Reshaping a nanobody against ribonuclease VapC

The starting design is a 118-residue nanobody that rests all three of its binding loops on VapC, a bacterial ribonuclease. Every statement about binding here comes from scoring the interface of a predicted structure, so neither the structures nor the outcomes are measurements.

Target sequence: MSHCVLDCSAALSWVLPGESDAATDALLDTVAAAGAVAPALWPFEVANVLLMAERRGRIMPAERQQALVLLGELQIHIDGQAVARAWTDTLALAQVHRLTVYDASYLELAVRLGLPLASRDMELRSAASACGVSLSI

Starting nanobody: EVKLVESGGGLVQPGGSLRLSCAASGFTFGNYYMGWYRQTPGKQRDLVADITTRGGPLYGDSVKGRFTISRDNTKNTVYLQMNSLKPEDTAVYYCAAIFLRSLEVDYWGQGTQVTVSS

Folding the sequences together gives this model.
């Protein structure tokens, strides 16, 4: 059973310099032990953020590769049903909570699976709290 | 409407100090990396410093050890403390807001002139 729905921002706190704290370190320990779930968008977001961090000089290419190795060792399961809900449940949540549809895909997954949503994005965290699926990190 | 309003620029002698401020409104400040770029006439804007949402700074090589970036998320403000200023630091300094996933700066300020001269 996965511990949470894992947002890109939460996962990147483990691998980008200056992003971690005690709460995100504790989350890493829990996800390493119990796993997490994410929508199909998640791996593309991770790759993009790491690439942009490298292009801006915040990390070196070796650090990008090391980050991907660390994240690849975690049990992060990609949910297969999120795509089918993009124009229905996910779109509705984006409208109600004033999120992008991309961010709403994480919220929809958390609500559908009854799992807390781990995110550092303040707007997504607010929506998750309104839906009763927030995780303090 | 998004606004980034710089202040604190001016004329200073070499070796002097200035503190730039940038007041932000119209977006969720805590979700954005904030930064300072500078531009001389005819050149592209160069990164001076940026700072993550959690306070992790990154500096351009020419300013390391002399400049300090900081942010106050309760006041929606980013600061650049500039010490040991050199004539080469003369430029227009722009505040920038960058969302984590963005390919480029999402919002720019109007710029503030810093002039370092005898």

Residues are numbered sequentially along each chain, not by an antibody convention. The nanobody's CDR1 lies against VapC's D121, M122 and E123 and reaches across to E19. CDR2 meets the target's loop residues E19, D21, G57, R58 and R120. CDR3 sits on the target helix bearing E45, N48, V49 and M52, and also reaches VapC's D103. All mutations are in the nanobody, and each design is compared with the current lead, initially this one.

What does G56A do in CDR2?

Prediction: Binding is about the same. The backbone hydrogen bond to VapC's R58 survives, and the new methyl group rests against the target's G18 without evident benefit. Glycine stays.

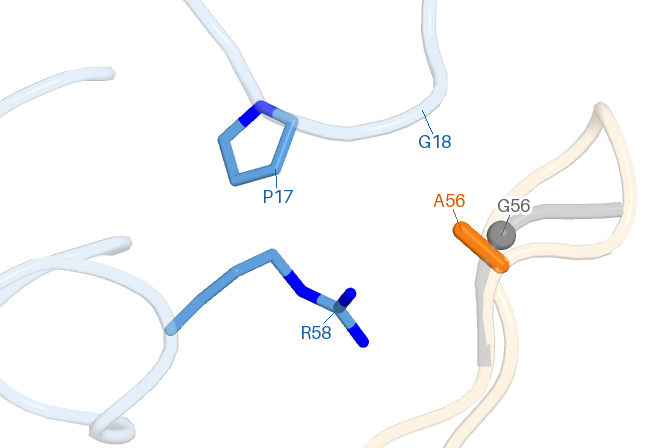
G56A beside VapC's P17, G18 and R58, with the old side chain in gray, the new one in orange and target residues in blue. Throughout, dashed lines are the polar contacts of just the one model drawn; the description keeps to bonds found in a majority of the models.

How does D50T, also in CDR2, fare?

Prediction: Predicted binding is much weaker. The aspartate forms a salt bridge with VapC's R58, which neutral threonine cannot reproduce. The mutant cannot be placed reliably on the target, so blaming the lost charge is an inference.

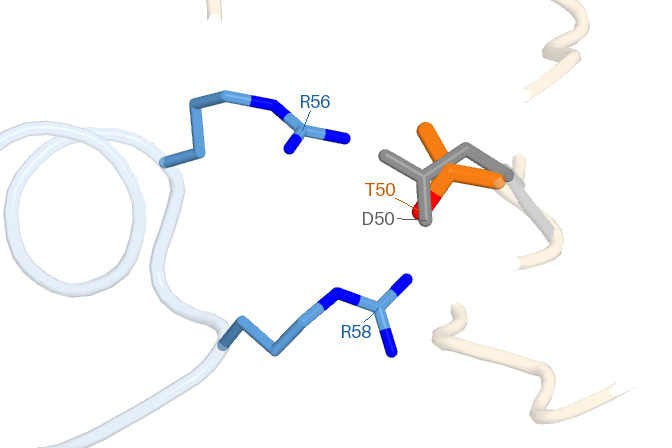
D50T laid onto the earlier design's pose, near VapC's R56 and R58.

What about L100R in CDR3?

Prediction: This mutation is predicted to be harmful. Leucine makes a hydrophobic contact with VapC's V49, and a longer, charged side chain may suit that spot poorly. Where the mutant sits is uncertain.

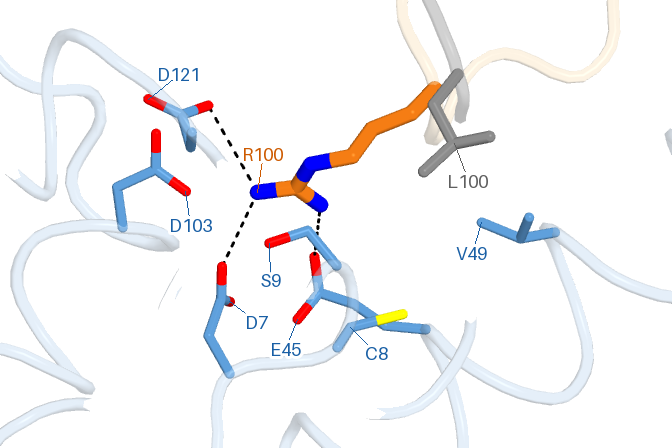
L100R with target residues including S9, E45, V49 and D103.

Back in CDR2, what happens with D50I?

Prediction: Binding is expected to be far weaker. Hydrophobic isoleucine cannot pair with the target's R58, and no dependable binding arrangement emerges. Both replacements are uncharged and branch near the backbone, so lost charge is the likely cause, though shape may contribute.

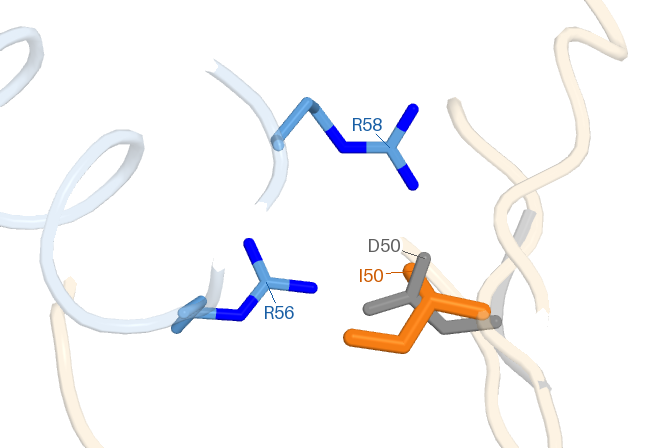
D50I superimposed on the earlier design's pose, with VapC's R56 and R58.

Does P57N in CDR2 change anything?

Prediction: Modelled binding is weaker. Proline only grazes VapC's R58, and the mutant's placement is unclear, so contacts do not explain the result. The rigid proline ring may help shape the loop.

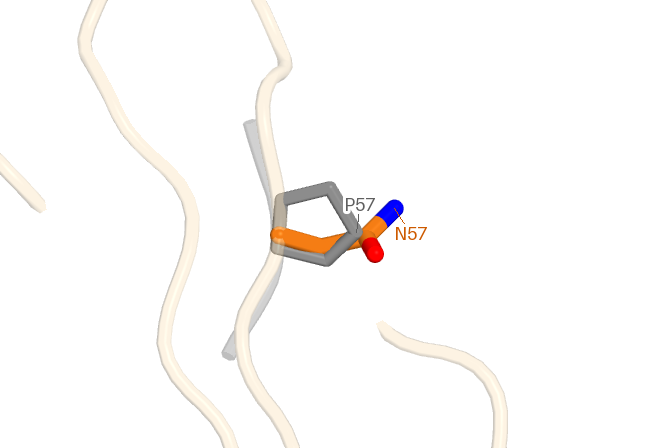
P57N, with no target residue close enough to draw.

What does L58Y do next door?

Prediction: Predicted binding is stronger, and this design becomes the current lead. Like leucine, tyrosine lies against VapC's G57 and R58, where its broad ring may fit better.

Contacts shift elsewhere too. The nanobody's T53 gains a hydrogen bond to the target's R120, and its I98 now touches the target's R56. Its R101 gains a salt bridge with VapC's D7, while giving up packing against E45 and a backbone hydrogen bond to N48. The nanobody's L100 leaves the target's V49. The benefit may therefore come partly from this wider adjustment.

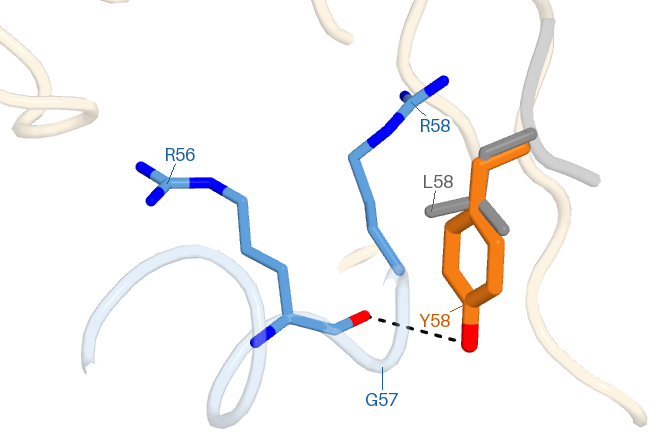
L58Y alongside the target's R56, G57 and R58.

With Y58 carried forward, how does L100F in CDR3 perform?

Prediction: It is predicted to be very harmful. In the current lead, leucine rests against VapC's S9, whereas the phenylalanine design has no trustworthy placement. Arginine and phenylalanine are both larger than leucine, which suggests that room here is limited.

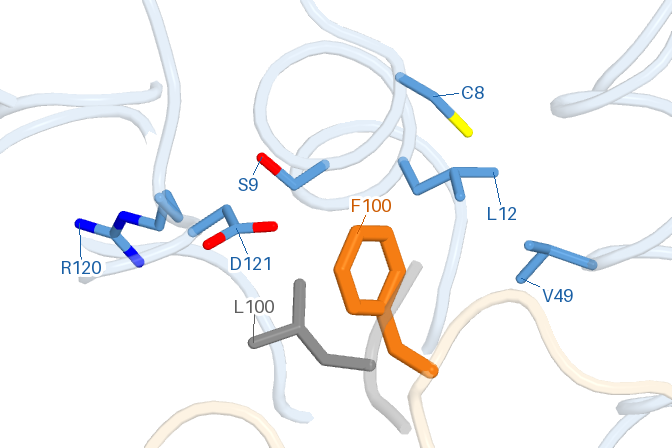
L100F among target residues including S9, L12, V49 and D121.

What does D50T do in the Y58 background?

Prediction: Computed binding is again much weaker. This CDR2 aspartate now forms salt bridges with both R56 and R58 of VapC, and without it the nanobody finds no convincing position. That reinforces the case for a negative charge here.

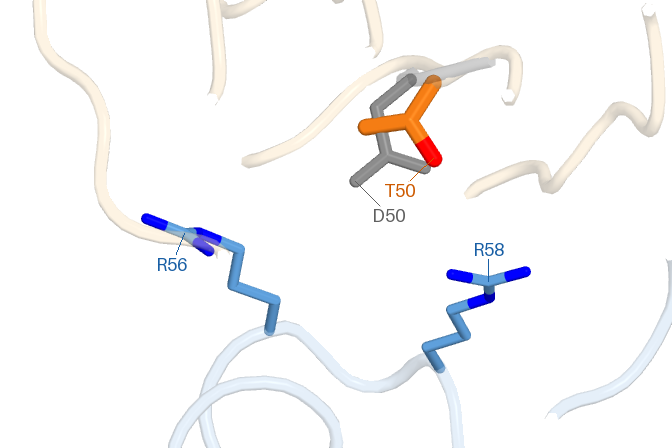
D50T with the target's R56 and R58.

Over in CDR1, what comes of G30Y?

Prediction: The design is expected to bind far more weakly. Glycine scarcely brushes VapC's M122, and the mutant complex is too uncertain to interpret. Tyrosine may be too bulky, or the loop may need glycine's backbone freedom.

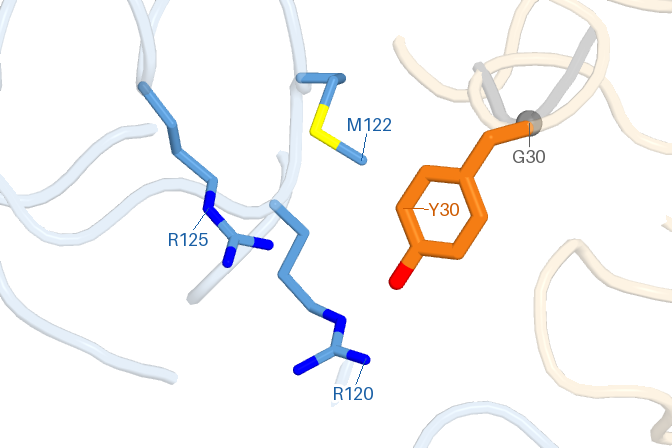
G30Y near VapC's R120, M122 and R125.

And N31K, one position along?

Prediction: Predicted binding is much weaker. Asparagine nestles against the target's D121 and M122, hydrogen bonding to D121 and to the M122 backbone. Lysine could in principle pair with the aspartate, but no reliable fit appears. The short amide's geometry probably matters more than opposite charge.

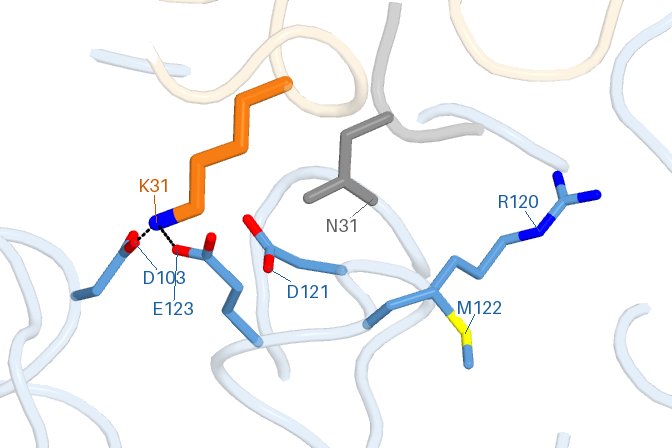
N31K with target residues including D121, M122 and E123.

How about Y33R, also in CDR1?

Prediction: The swap is predicted to be strongly harmful. Tyrosine leans on VapC's E19 and hydrogen bonds to it, while the mutant's contacts cannot be established. Arginine removes the ring and may bring positive charge too close to the target's R56 and R58.

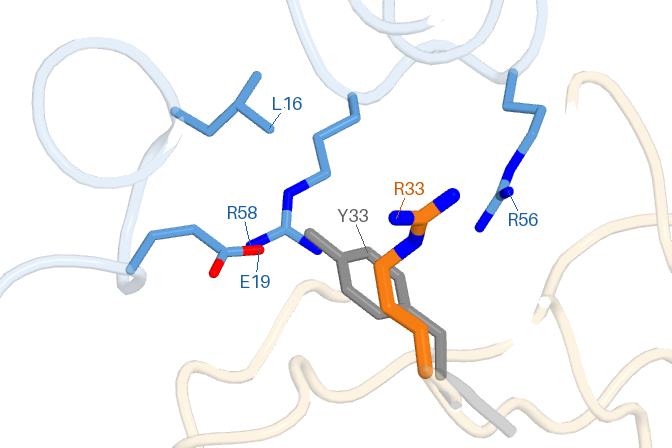
Y33R beside VapC's L16, E19, R56 and R58.

What is the effect of T28K, earlier in that loop?

Prediction: Modelled binding is far weaker. Threonine sits against the target's M122 and E123 and hydrogen bonds to E123. With lysine the complex is poorly defined, perhaps because a long, flexible chain cannot reproduce that compact fit.

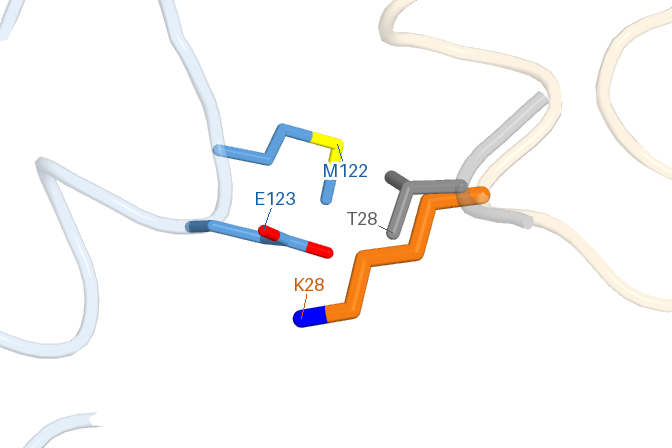
T28K with the target's M122 and E123.

Returning to CDR2, what does T52N do?

Prediction: It is predicted to be harmless but no better, so threonine stays. Both residues touch VapC's E19, and asparagine trades a hydrogen bond to the target's G18 backbone for one to E19.

Elsewhere, the nanobody's L100 gains contact with VapC's R120 and D121, and its L103 with VapC's L12. Its T28 leaves the target's M122, and its T53 and G56 lose their hydrogen bonds to the target's R120 and R58, respectively. Gains and losses appear to cancel.

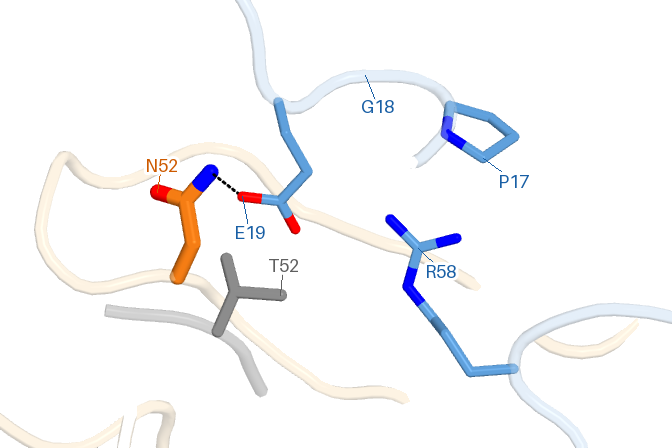
T52N next to VapC's P17, G18, E19 and R58.

How does E104Y in CDR3 turn out?

Prediction: Binding is computed to be much weaker. Glutamate hydrogen bonds to VapC's N48 and lies against its M52. An aromatic ring may fit poorly along this helix, although the mutant's position is too doubtful to tell.

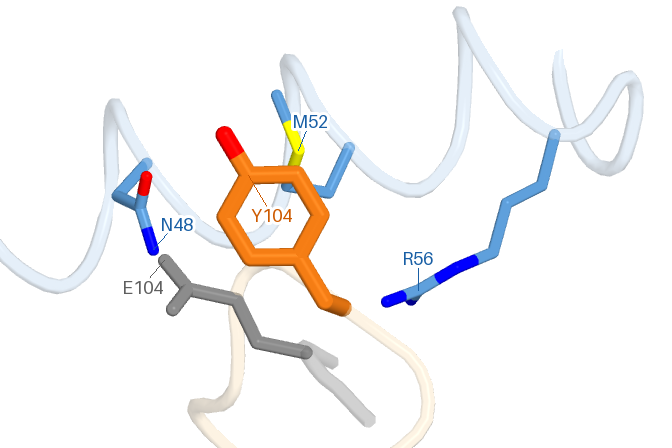
E104Y near the target's N48, M52 and R56.

What follows from F99R in the same loop?

Prediction: This design's predicted binding is weaker. Either side chain makes only glancing contact with VapC's D121. However, the nanobody's T53 loses its hydrogen bond to the target's R120, and its R101 loses a salt bridge with the target's D121. Phenylalanine may support the interface indirectly by holding the loops in place.

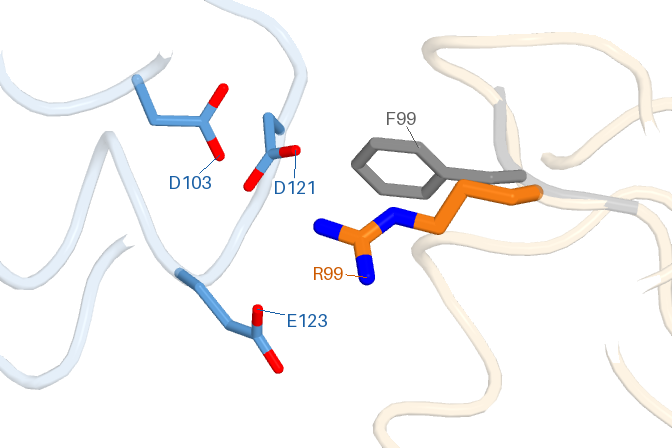
F99R with VapC's D103, D121 and E123.

What about R101K, also in CDR3?

Prediction: Predicted binding is much stronger, and the mutation joins L58Y in the current lead. Arginine forms salt bridges with VapC's D7, E45, D103 and D121. Lysine drops E45 but keeps the aspartates, still packs against D121 and adds contact with the target's C8 and S9. Meanwhile, the nanobody's E104 loses its hydrogen bond to VapC's N48.

Lysine's compact charged tip may fit among the aspartates better than arginine's broad, flat one. A longer tally of salt bridges evidently does not guarantee a better prediction.

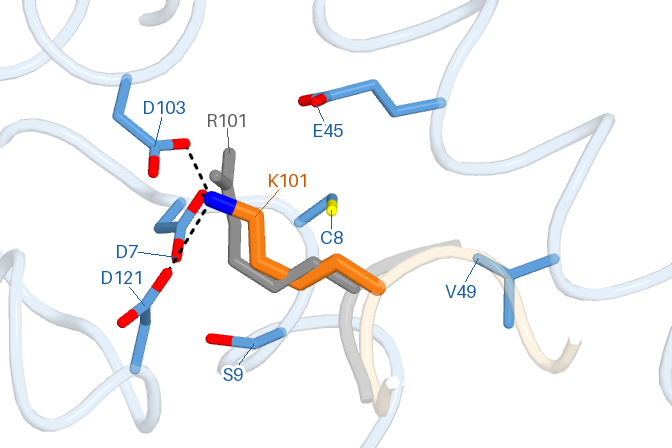
R101K among VapC's D7, C8, S9, E45, V49, D103 and D121.

What does the neighbouring CDR3 mutation S102G do?

Prediction: It is predicted to be harmful, so serine stays. Both residues only skim the target's N48, V49 and M52, leaving no explanation in the contacts. Glycine might loosen the loop that positions the nanobody's K101.

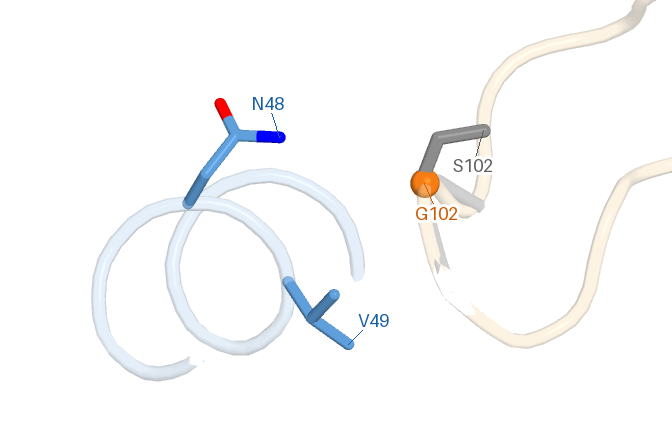
S102G beside the target's N48 and V49.

The best design overall is L58Y/R101K, with a confidently modelled interface and much stronger predicted binding than the start.

Final nanobody: EVKLVESGGGLVQPGGSLRLSCAASGFTFGNYYMGWYRQTPGKQRDLVADITTRGGPYYGDSVKGRFTISRDNTKNTVYLQMNSLKPEDTAVYYCAAIFLKSLEVDYWGQGTQVTVSS

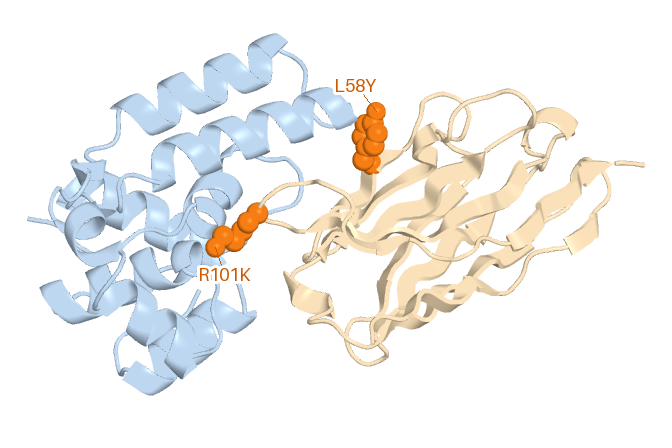
The final complex, with VapC in pale blue, the nanobody in pale orange and the side chains changed by L58Y/R101K as orange spheres.

So what does VapC want from a binder? The predictions favor a positive side chain at nanobody position 101, with lysine well ahead of arginine, reaching the target's D7, D103 and D121. At the target's basic patch, they favor the nanobody's D50 pairing with R56 and R58. Nearby they favor tyrosine at position 58, which in the final model covers VapC's G57 and R58 and hydrogen bonds to the G57 backbone.

In CDR1, they favor the short, polar T28 and N31 against the target's D121 to E123 stretch, and Y33 against the target's E19. The nanobody's L100 and E104 are also worth keeping, as are its G30, P57, F99 and S102, despite how little those last residues touch the target. T52N and G56A are tolerated without gain.

The predictions argue against removing the charge at nanobody position 50, adding bulk at 30, 100 or 104, and placing lysine or arginine at 28, 31, 33, 99 or 100. An acidic neighbour on the target is not reason enough for a positive charge, since the side chain apparently has to fit as well.